# Nanobody against a TNase-like domain: notes on the interface

## The covered surface

The target is a TNase-like domain-containing protein from a Gammaproteobacteria bacterium. The binder, a nanobody, covers three neighboring patches of it. The first is a strand, Leu43 to Ala48, which mixes greasy side chains with Asn45 and Glu47. The second is a helix beside it, which shows Leu87, Asn91, Leu94, Asp95 and Lys102. The third is a loop from Leu75 to Pro82, rich in exposed backbone, with Asn50, Val51 and Thr69 close by.

No laboratory binding data enter this page: every structure and every outcome is computed. Residue numbers run sequentially along each chain shown, not by an antibody scheme.

Target sequence: MLIKNNILSGVKPFFFIAFGVMAYSSAALSEYVPFPGKLKVRLVNIEAANVVNVNFETWPGFGRTLRVTLPDVVLPGSSEKPAACELELANKALDLTTKYLKSANEISLVDVQMETSADTDVVTAVYTEKGSLVQALQKKGLARSSSIDAKKPWCK

Starting nanobody: QVQLQESGGGLVQPGGSLRLSCSASGSTYIISVMGWYRQALGKQRELVANIYRIGSTKYIDSVKGRFTISRDNAKNMVYLQMNSLKPEDTAVYFCNAVRIGAGGRPRRYDYWGQGTQVTVSS

Backbone model:
């Protein structure tokens, strides 16, 4: 019974392989939906055509105020020094939002999403008994989809 | 562009009253919030009161029940009625107007008056 001894010759290891691209996975943001479906709210303030403050009670005596930004739209007058024609359109948009919400019998949010339960700033749709505020603004040419024609000039 | 001019400051004894006025001119129709700030000597400017386009108001706790902000849209005027004045109310009072640049990322643009001095001392 012969046992062979294997002699291994050493090979000097290289240093280092240069280019592992470390792909950092973006952690997917967990969306917290504390109020799925329709949430009735009261109007508190209007800051812009697409930015409103609303209040609701989660339980009697437990009120919350949210700053709501309308999703996926661009509006005129967003820059620091917009042209006069753009300011006129911005005023029309603000007047539309003001009239639409102040005359409403019911205002609601749909599927409120937050990053944490402590968030007071949300991006969600705003509805009245007459329909979507975003669609009302878009029908009048006072808002556009952020994914379509977002960069087109507002003025001729 | 919005231009703001304050008036109504002065010297008053503790417990006295003053009414500040702010006249707004220019492109005032796009202003969503107007308010009053104050800056005491050696301190940072602080909010006192806001009045929103729809008529709602907000106050800091130290002035609630003593100060009242109001608006006259026909005259483009904003007022601050200050009652039960205290020495700690001594400051330069500034009128403020806010436009929110509407868009995907709303941005705040502030306009300021030059200020009016309020002094509360015996």

In the starting model, CDR1 and CDR2 of the binder lie over the strand and helix. Tyr29 and Ile30 meet the helix, Ser32 meets Glu47, and Ile54 sits on the strand. CDR3 reaches the loop through Arg99, Ala102 and Tyr109, while Pro106 rests on Val51 and Thr69. This design is the first parent, and each trial below is compared with the parent of the moment.

## The strand and the helix beside it

**Trial 1** pairs a CDR2 change with a CDR3 change. Bottom line on p.Tyr52His + p.Gly104Ile: much poorer predicted binding, so the parent stays. In the parent, Tyr52 packs against target Asn45, and Gly104 only grazes Thr69 and Val73. The model finds no reliable placement for the variant, so there are no new contacts to read. Histidine offers a smaller ring and isoleucine adds bulk where there was none; either could be the cause, and the pair cannot say which.

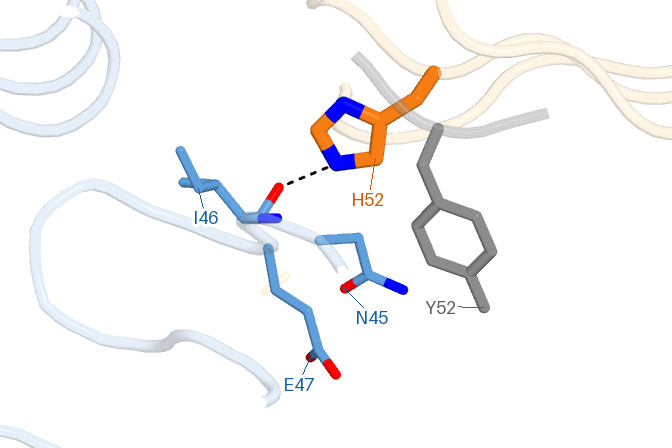
Close-up of p.Tyr52His with target residues Asn45, Ile46 and Glu47; the old side chain is gray, the new one orange and the target blue. Throughout, dashed lines are the polar contacts of just the one model drawn; a bond that most other predictions lack is treated as absent in the text.

Trial 2 touches CDR1 and CDR2. p.Tyr29Ile + p.Ile54Ala, modelled call: much worse, and the parent is kept. Tyr29 packs on Leu87 and Asn91 of the target helix. Ile54 covers Leu43, Val44, Asn45, Ile46 and Lys102. The variant has no dependable pose. The likely reason is lost nonpolar and aromatic surface, since alanine is much smaller than isoleucine and isoleucine has no ring, but the two losses are not separated.

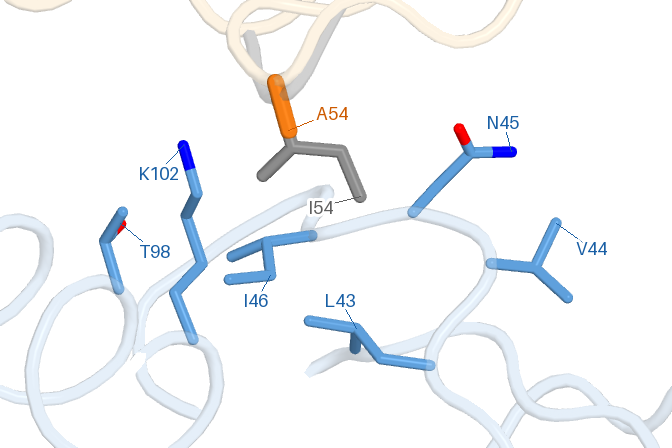
Close-up of p.Ile54Ala, laid onto the earlier design's pose, with target residues Leu43, Val44, Asn45, Ile46, Thr98 and Lys102.

Trial 3 changes two CDR1 positions. With p.Tyr29Ala + p.Ser32Lys, the binder is expected to bind far less tightly, and the parent stands. Tyr29 has the helix contacts just described, while Ser32 packs on target Glu47 and its side chain hydrogen-bonds to that residue's backbone. No trustworthy pose replaces them. Alanine removes the ring at 29, which may matter. Lysine's charge is opposite to that of Glu47, so charge alone does not explain the result.

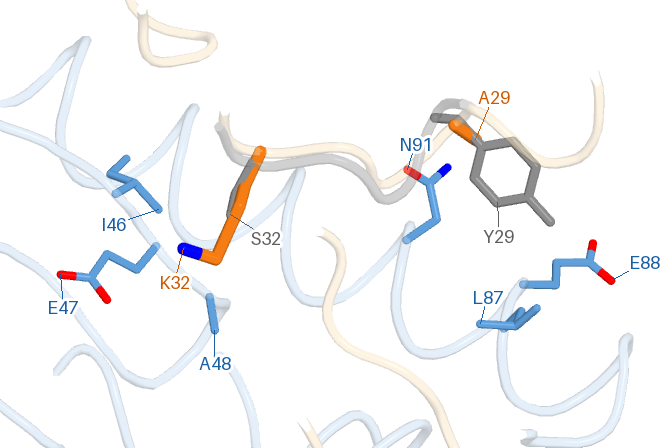
Close-up of p.Tyr29Ala and p.Ser32Lys, laid onto the earlier design's pose, with target residues Ile46, Glu47, Ala48, Leu87, Glu88 and Asn91.

Trial 4 joins CDR2 and CDR3. Provided p.Ile54Trp + p.Arg99Thr is present, the binder's hold on the target is predicted to loosen greatly; the parent is unchanged. Ile54 sits on the strand and Lys102. Arg99 hydrogen-bonds through its side chain to the backbone of Gly77, Ser79 and Glu80, and packs on Pro82. The model cannot place the variant with confidence. Tryptophan may be too large for the site, and threonine is too short to stand in for arginine's reach; the trial does not apportion blame.

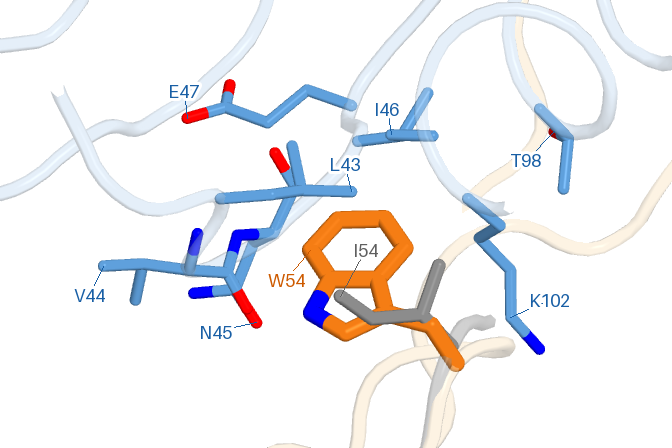
Close-up of p.Ile54Trp, laid onto the earlier design's pose, with target residues Leu43, Val44, Asn45, Ile46, Glu47, Thr98 and Lys102.

Trial 5 is a single change in CDR2. The p.Ile54Pro variant is predicted to be a far weaker binder than the parent, which therefore remains. The isoleucine's packing along Leu43 to Ile46 and on Lys102 gives way to no settled pose. Because nothing else changes, the effect belongs to position 54. Proline is nonpolar too, so greasiness alone is evidently not enough; its rigid ring is a plausible culprit.

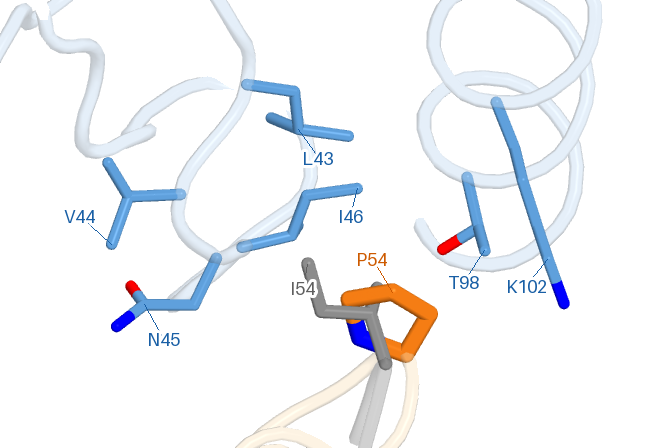
Close-up of p.Ile54Pro with target residues Leu43, Val44, Asn45, Ile46, Thr98 and Lys102.

Trial 6 again pairs CDR2 with CDR3. Bottom line on p.Ile54Ser + p.Tyr109Glu: much poorer binding, as modelled, and no new parent. Ile54 has the strand contacts above. Tyr109 packs on Ser79 and Glu80 of the target loop, and its side chain hydrogen-bonds to the backbone of Ser78 and Glu80. The variant's placement is too uncertain to interpret. Serine is small and polar where the parent is greasy, and a glutamate beside target Glu80 would probably be repelled. Either or both may contribute.

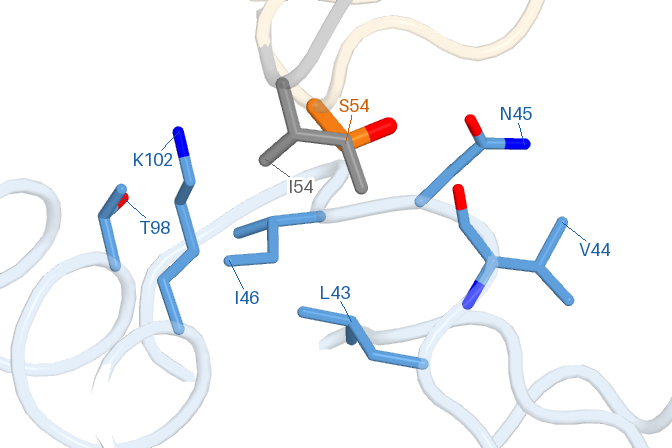
Close-up of p.Ile54Ser, laid onto the earlier design's pose, with target residues Leu43, Val44, Asn45, Ile46, Thr98 and Lys102.

## The 75–82 loop and the CDR3 tip

Trial 7 changes CDR2 and CDR3 together. p.Tyr52Arg + p.Arg99Ile, computed call: much worse; the parent holds its place. Tyr52 packs on target Asn45, and Arg99 binds the loop backbone at Gly77, Ser79 and Glu80. No convincing pose emerges for the variant. Isoleucine cannot form the hydrogen bonds that arginine's side chain makes, which is a likely part of the loss, though the change at 52 may share it.

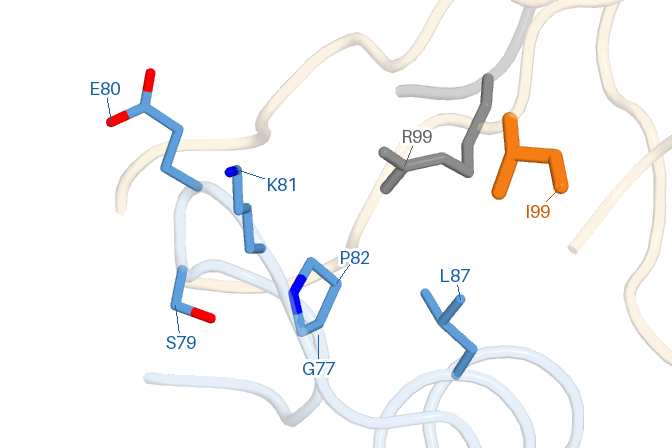
Close-up of p.Arg99Ile with target residues Gly77, Ser79, Glu80, Lys81, Pro82 and Leu87.

Trial 8 swaps one CDR2 and one CDR3 residue. With p.Ile54Leu + p.Ala102Thr, the binder is expected to bind far more tightly, and this variant becomes the parent. Leu54 keeps Leu43, Asn45, Ile46 and Lys102 but gives up Val44. Ala102 packs only on target Leu75. Thr102 keeps that contact, and its side chain hydrogen-bonds to the backbone of Leu75, Pro76 and Ser78. Its own backbone bonds to Asn50 and to the backbone of Gly77. Elsewhere, Gln1 gains Leu87 and Ser56 loses its hydrogen bond to Asn45. The new hydroxyl suits this exposed backbone and probably helps, but the pair does not isolate its share.

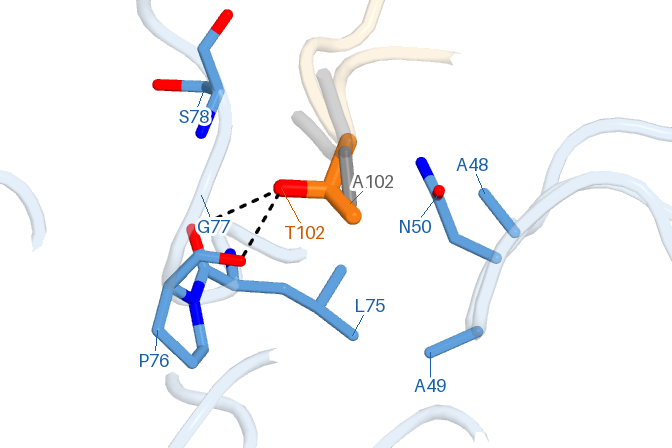
Close-up of p.Ala102Thr with target residues Ala48, Ala49, Asn50, Leu75, Pro76, Gly77 and Ser78.

## The helix under CDR1 and CDR2

Trial 9 alters CDR1 and CDR2. Provided p.Thr28Val + p.Arg53Tyr is present, the binder's hold on the target is predicted to tighten, and the variant is carried forward. Thr28 has no lasting contact, and Val28 merely grazes Leu87. Arg53 packs on Leu94 and hydrogen-bonds to Thr98 of the helix; Tyr53 does both and also packs on Ile46 and Thr98. Ile30 shifts from Leu87 to Leu94, Leu54 gains a backbone hydrogen bond to Asn45, and Gln1 leaves Leu87. Tyrosine's ring plus hydroxyl seems to fit this mixed site, though the change at 28 comes with it.

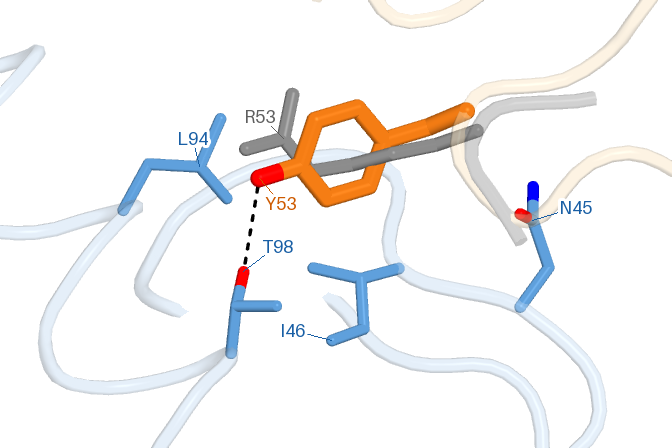
Close-up of p.Arg53Tyr with target residues Asn45, Ile46, Leu94 and Thr98.

Trial 10 is a single CDR1 change. The p.Tyr29Phe variant is predicted to be about the same as the parent in binding, so the parent stays. Both side chains pack on target Leu87, and the only other difference is that Ile30 loses its contact with Ala90. Phenylalanine is tyrosine without the hydroxyl, which suggests that the ring does the work here.

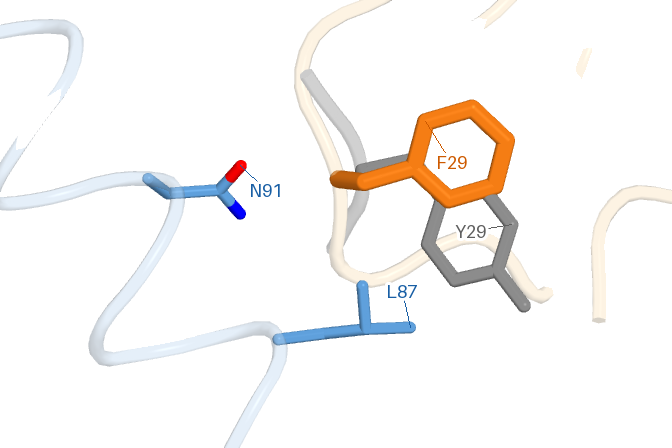
Close-up of p.Tyr29Phe with target residues Leu87 and Asn91.

## CDR3 beside Asn50 and Arg67

Trial 11 changes one residue in CDR3. Bottom line on p.Pro106Gly: improved binding, by prediction, and a new parent. Pro106 packs on target Val51. Gly106 drops that contact, and its backbone hydrogen-bonds to Arg67 instead. Next to it, the Arg105 backbone also bonds to Arg67, while the Arg105 side chain reaches the backbone of Asp121. Thr102 now packs on Asn50, and Gly103 loses its backbone bond there. Glycine is more flexible than proline, which may let the loop adopt this arrangement.

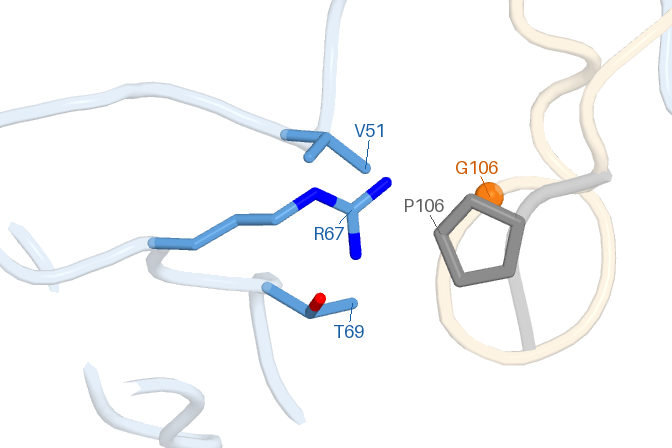
Close-up of p.Pro106Gly with target residues Val51, Arg67 and Thr69.

Trial 12 returns to position 102 alone. p.Thr102His, predicted call: worse, and the parent is retained. Histidine keeps the backbone bonds to Asn50 and Gly77 and the packing on Leu75. It also touches Ala49 and Ala90, and its side chain bonds to the backbone of Ala49 and Pro76. It loses the side-chain bonds to Leu75 and Ser78. Farther off, Tyr53 loses Ile46, Arg99 loses Gly77 and Gly106 loses Arg67. The larger ring may be disturbing its surroundings, so local gains do not pay for the wider losses.

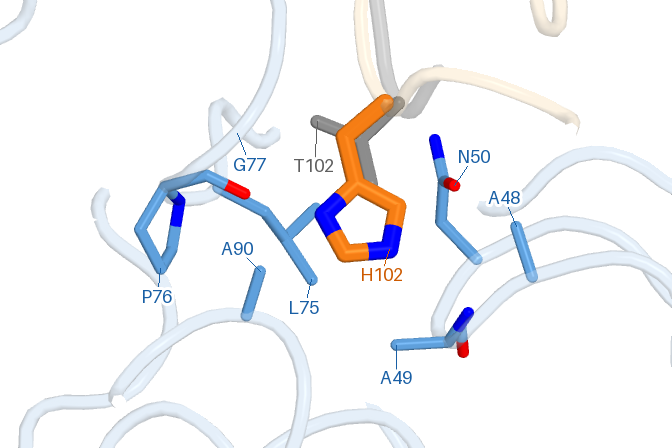
Close-up of p.Thr102His with target residues Ala48, Ala49, Asn50, Leu75, Pro76, Gly77 and Ala90.

Trial 13 alters CDR1 and CDR3 where both meet the strand. With p.Ser32Ile + p.Ile100Tyr, the binder is expected to bind far less tightly, and the parent is kept. Ser32 packs on target Glu47, and Ile100 on Glu47 and Ala48. The model offers no firm pose for the variant. Both replacements are bulkier, so crowding is possible, but the contacts cannot settle it or divide the effect.

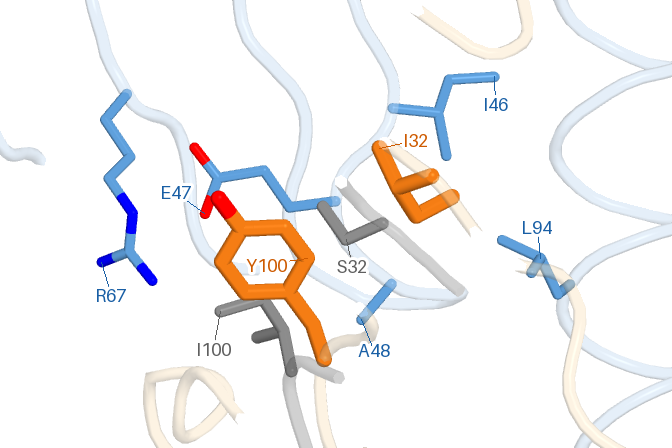
Close-up of p.Ser32Ile and p.Ile100Tyr with target residues Ile46, Glu47, Ala48, Arg67 and Leu94.

## Position 53 and the loop again

Trial 14 is a single CDR2 change. Provided p.Tyr53Asp is present, the binder's hold on the target is predicted to loosen, so the parent stays. Tyr53 packs on Ile46, Leu94 and Thr98 and hydrogen-bonds to Thr98; Asp53 has no lasting contact at all. Ile30 moves off Asn91 and Leu94 onto Leu87, and Leu54 loses its backbone bond to Asn45. A short, charged side chain is presumably a poor partner for Ile46 and Leu94.

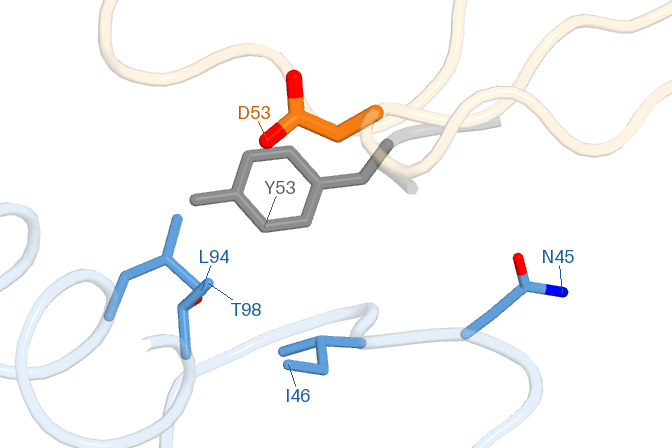
Close-up of p.Tyr53Asp with target residues Asn45, Ile46, Leu94 and Thr98.

Trial 15 combines CDR2 with the end of CDR3. The p.Tyr53Asn + p.Tyr111Gln variant is predicted to be a weaker binder than the parent, which is not replaced. Asn53 swaps the tyrosine's contacts for one side-chain hydrogen bond to the backbone of Ile46. Tyr111 only skims Glu80, and Gln111 does not touch the target steadily. Ser32 gains a hydrogen bond to the Glu47 backbone. The lost packing at 53 probably outweighs these polar gains, with a small doubt left by the change at 111.

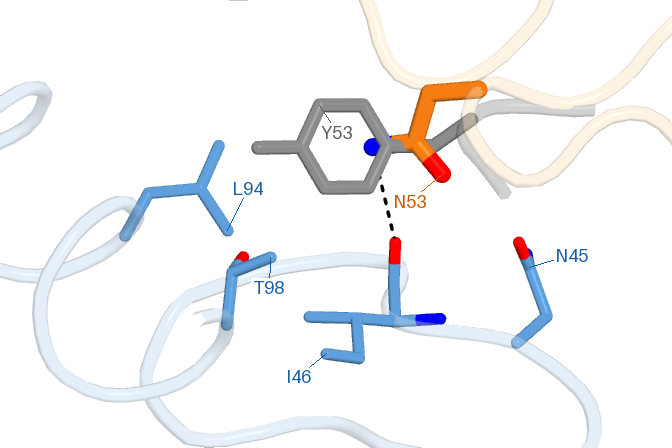
Close-up of p.Tyr53Asn with target residues Asn45, Ile46, Leu94 and Thr98.

Trial 16 changes position 102 alone. Bottom line on p.Thr102Ile: much poorer binding, as computed, and the parent remains. Thr102 holds the loop through its side-chain bonds to the backbone of Leu75, Pro76 and Ser78, alongside its backbone bonds to Asn50 and Gly77. With isoleucine, the model no longer yields a pose to rely on. Isoleucine is also branched but has no hydroxyl, so the missing hydrogen bonds are the likely reason.

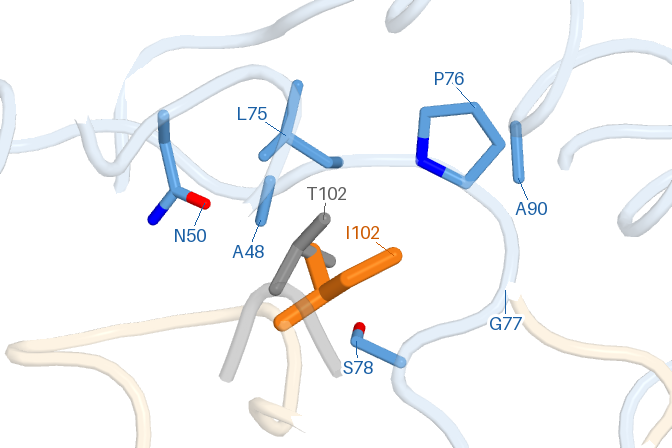
Close-up of p.Thr102Ile with target residues Ala48, Asn50, Leu75, Pro76, Gly77, Ser78 and Ala90.

Trial 17 makes two CDR3 changes. p.Arg99Thr + p.Gly104Ala, modelled call: much worse, and the parent is unchanged. Arg99 spans the backbone of Gly77, Ser79 and Glu80, while Gly104 lightly touches Asn50 and Thr69. The variant has no well-defined pose. Threonine's short side chain probably cannot cover arginine's three partners, but the added methyl group at 104 is not ruled out.

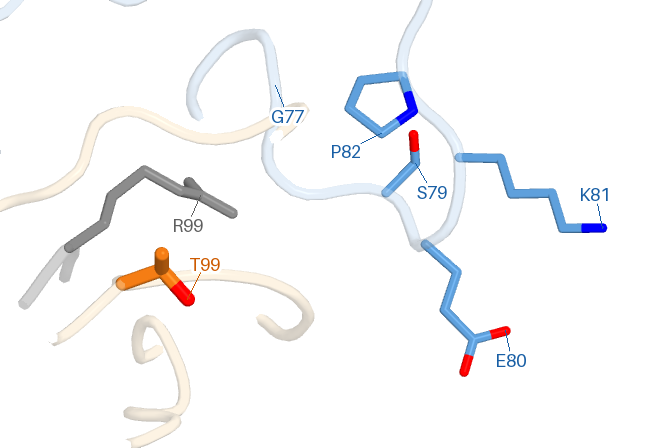
Close-up of p.Arg99Thr with target residues Gly77, Ser79, Glu80, Lys81 and Pro82.

## The best design and what this target wants

The best design overall is the one from trial 11. It carries p.Thr28Val, p.Arg53Tyr, p.Ile54Leu, p.Ala102Thr and p.Pro106Gly, and is predicted to bind far better than the start.

Final nanobody: QVQLQESGGGLVQPGGSLRLSCSASGSVYIISVMGWYRQALGKQRELVANIYYLGSTKYIDSVKGRFTISRDNAKNMVYLQMNSLKPEDTAVYFCNAVRIGTGGRGRRYDYWGQGTQVTVSS

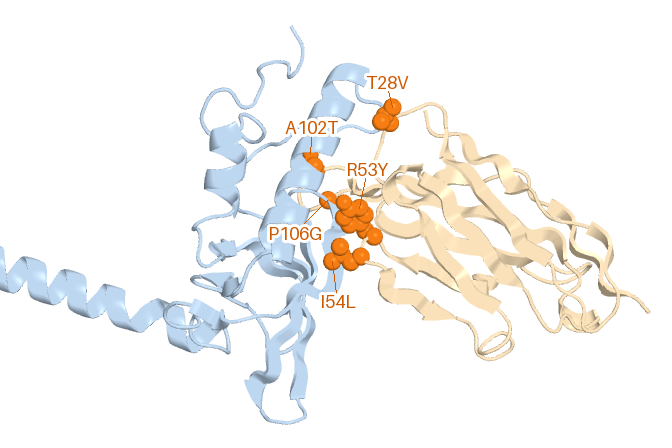
The whole final complex, with the target pale blue, the binder pale orange and the side chains that differ from the start shown as orange spheres.

Over the strand, the predictions favor a mid-sized, flexible aliphatic side chain at binder position 54. Isoleucine and leucine both serve, while alanine, serine, tryptophan and proline all fare far worse, though only proline is tested alone. Over the helix, position 53 favors tyrosine, which combines packing on Ile46 and Leu94 with a hydrogen bond to Thr98; short polar or acidic replacements look poor. Position 29 favors an aromatic ring, with or without its hydroxyl.

Against the loop, position 102 favors threonine: small, with a hydroxyl for the exposed backbone. Histidine is worse and isoleucine much worse, each on its own. Position 99 favors arginine, whose long side chain reaches several backbone partners, although its replacements are tested only in pairs. At 106, glycine is favored over proline, and in the final model Arg105 beside it forms a salt bridge with Asp121.

Other positions call for caution rather than rules. Changes at 32, 52, 100, 104 and 109 all appear in pairs that fare far worse, so the predictions favor leaving these residues alone without proving that any one is essential.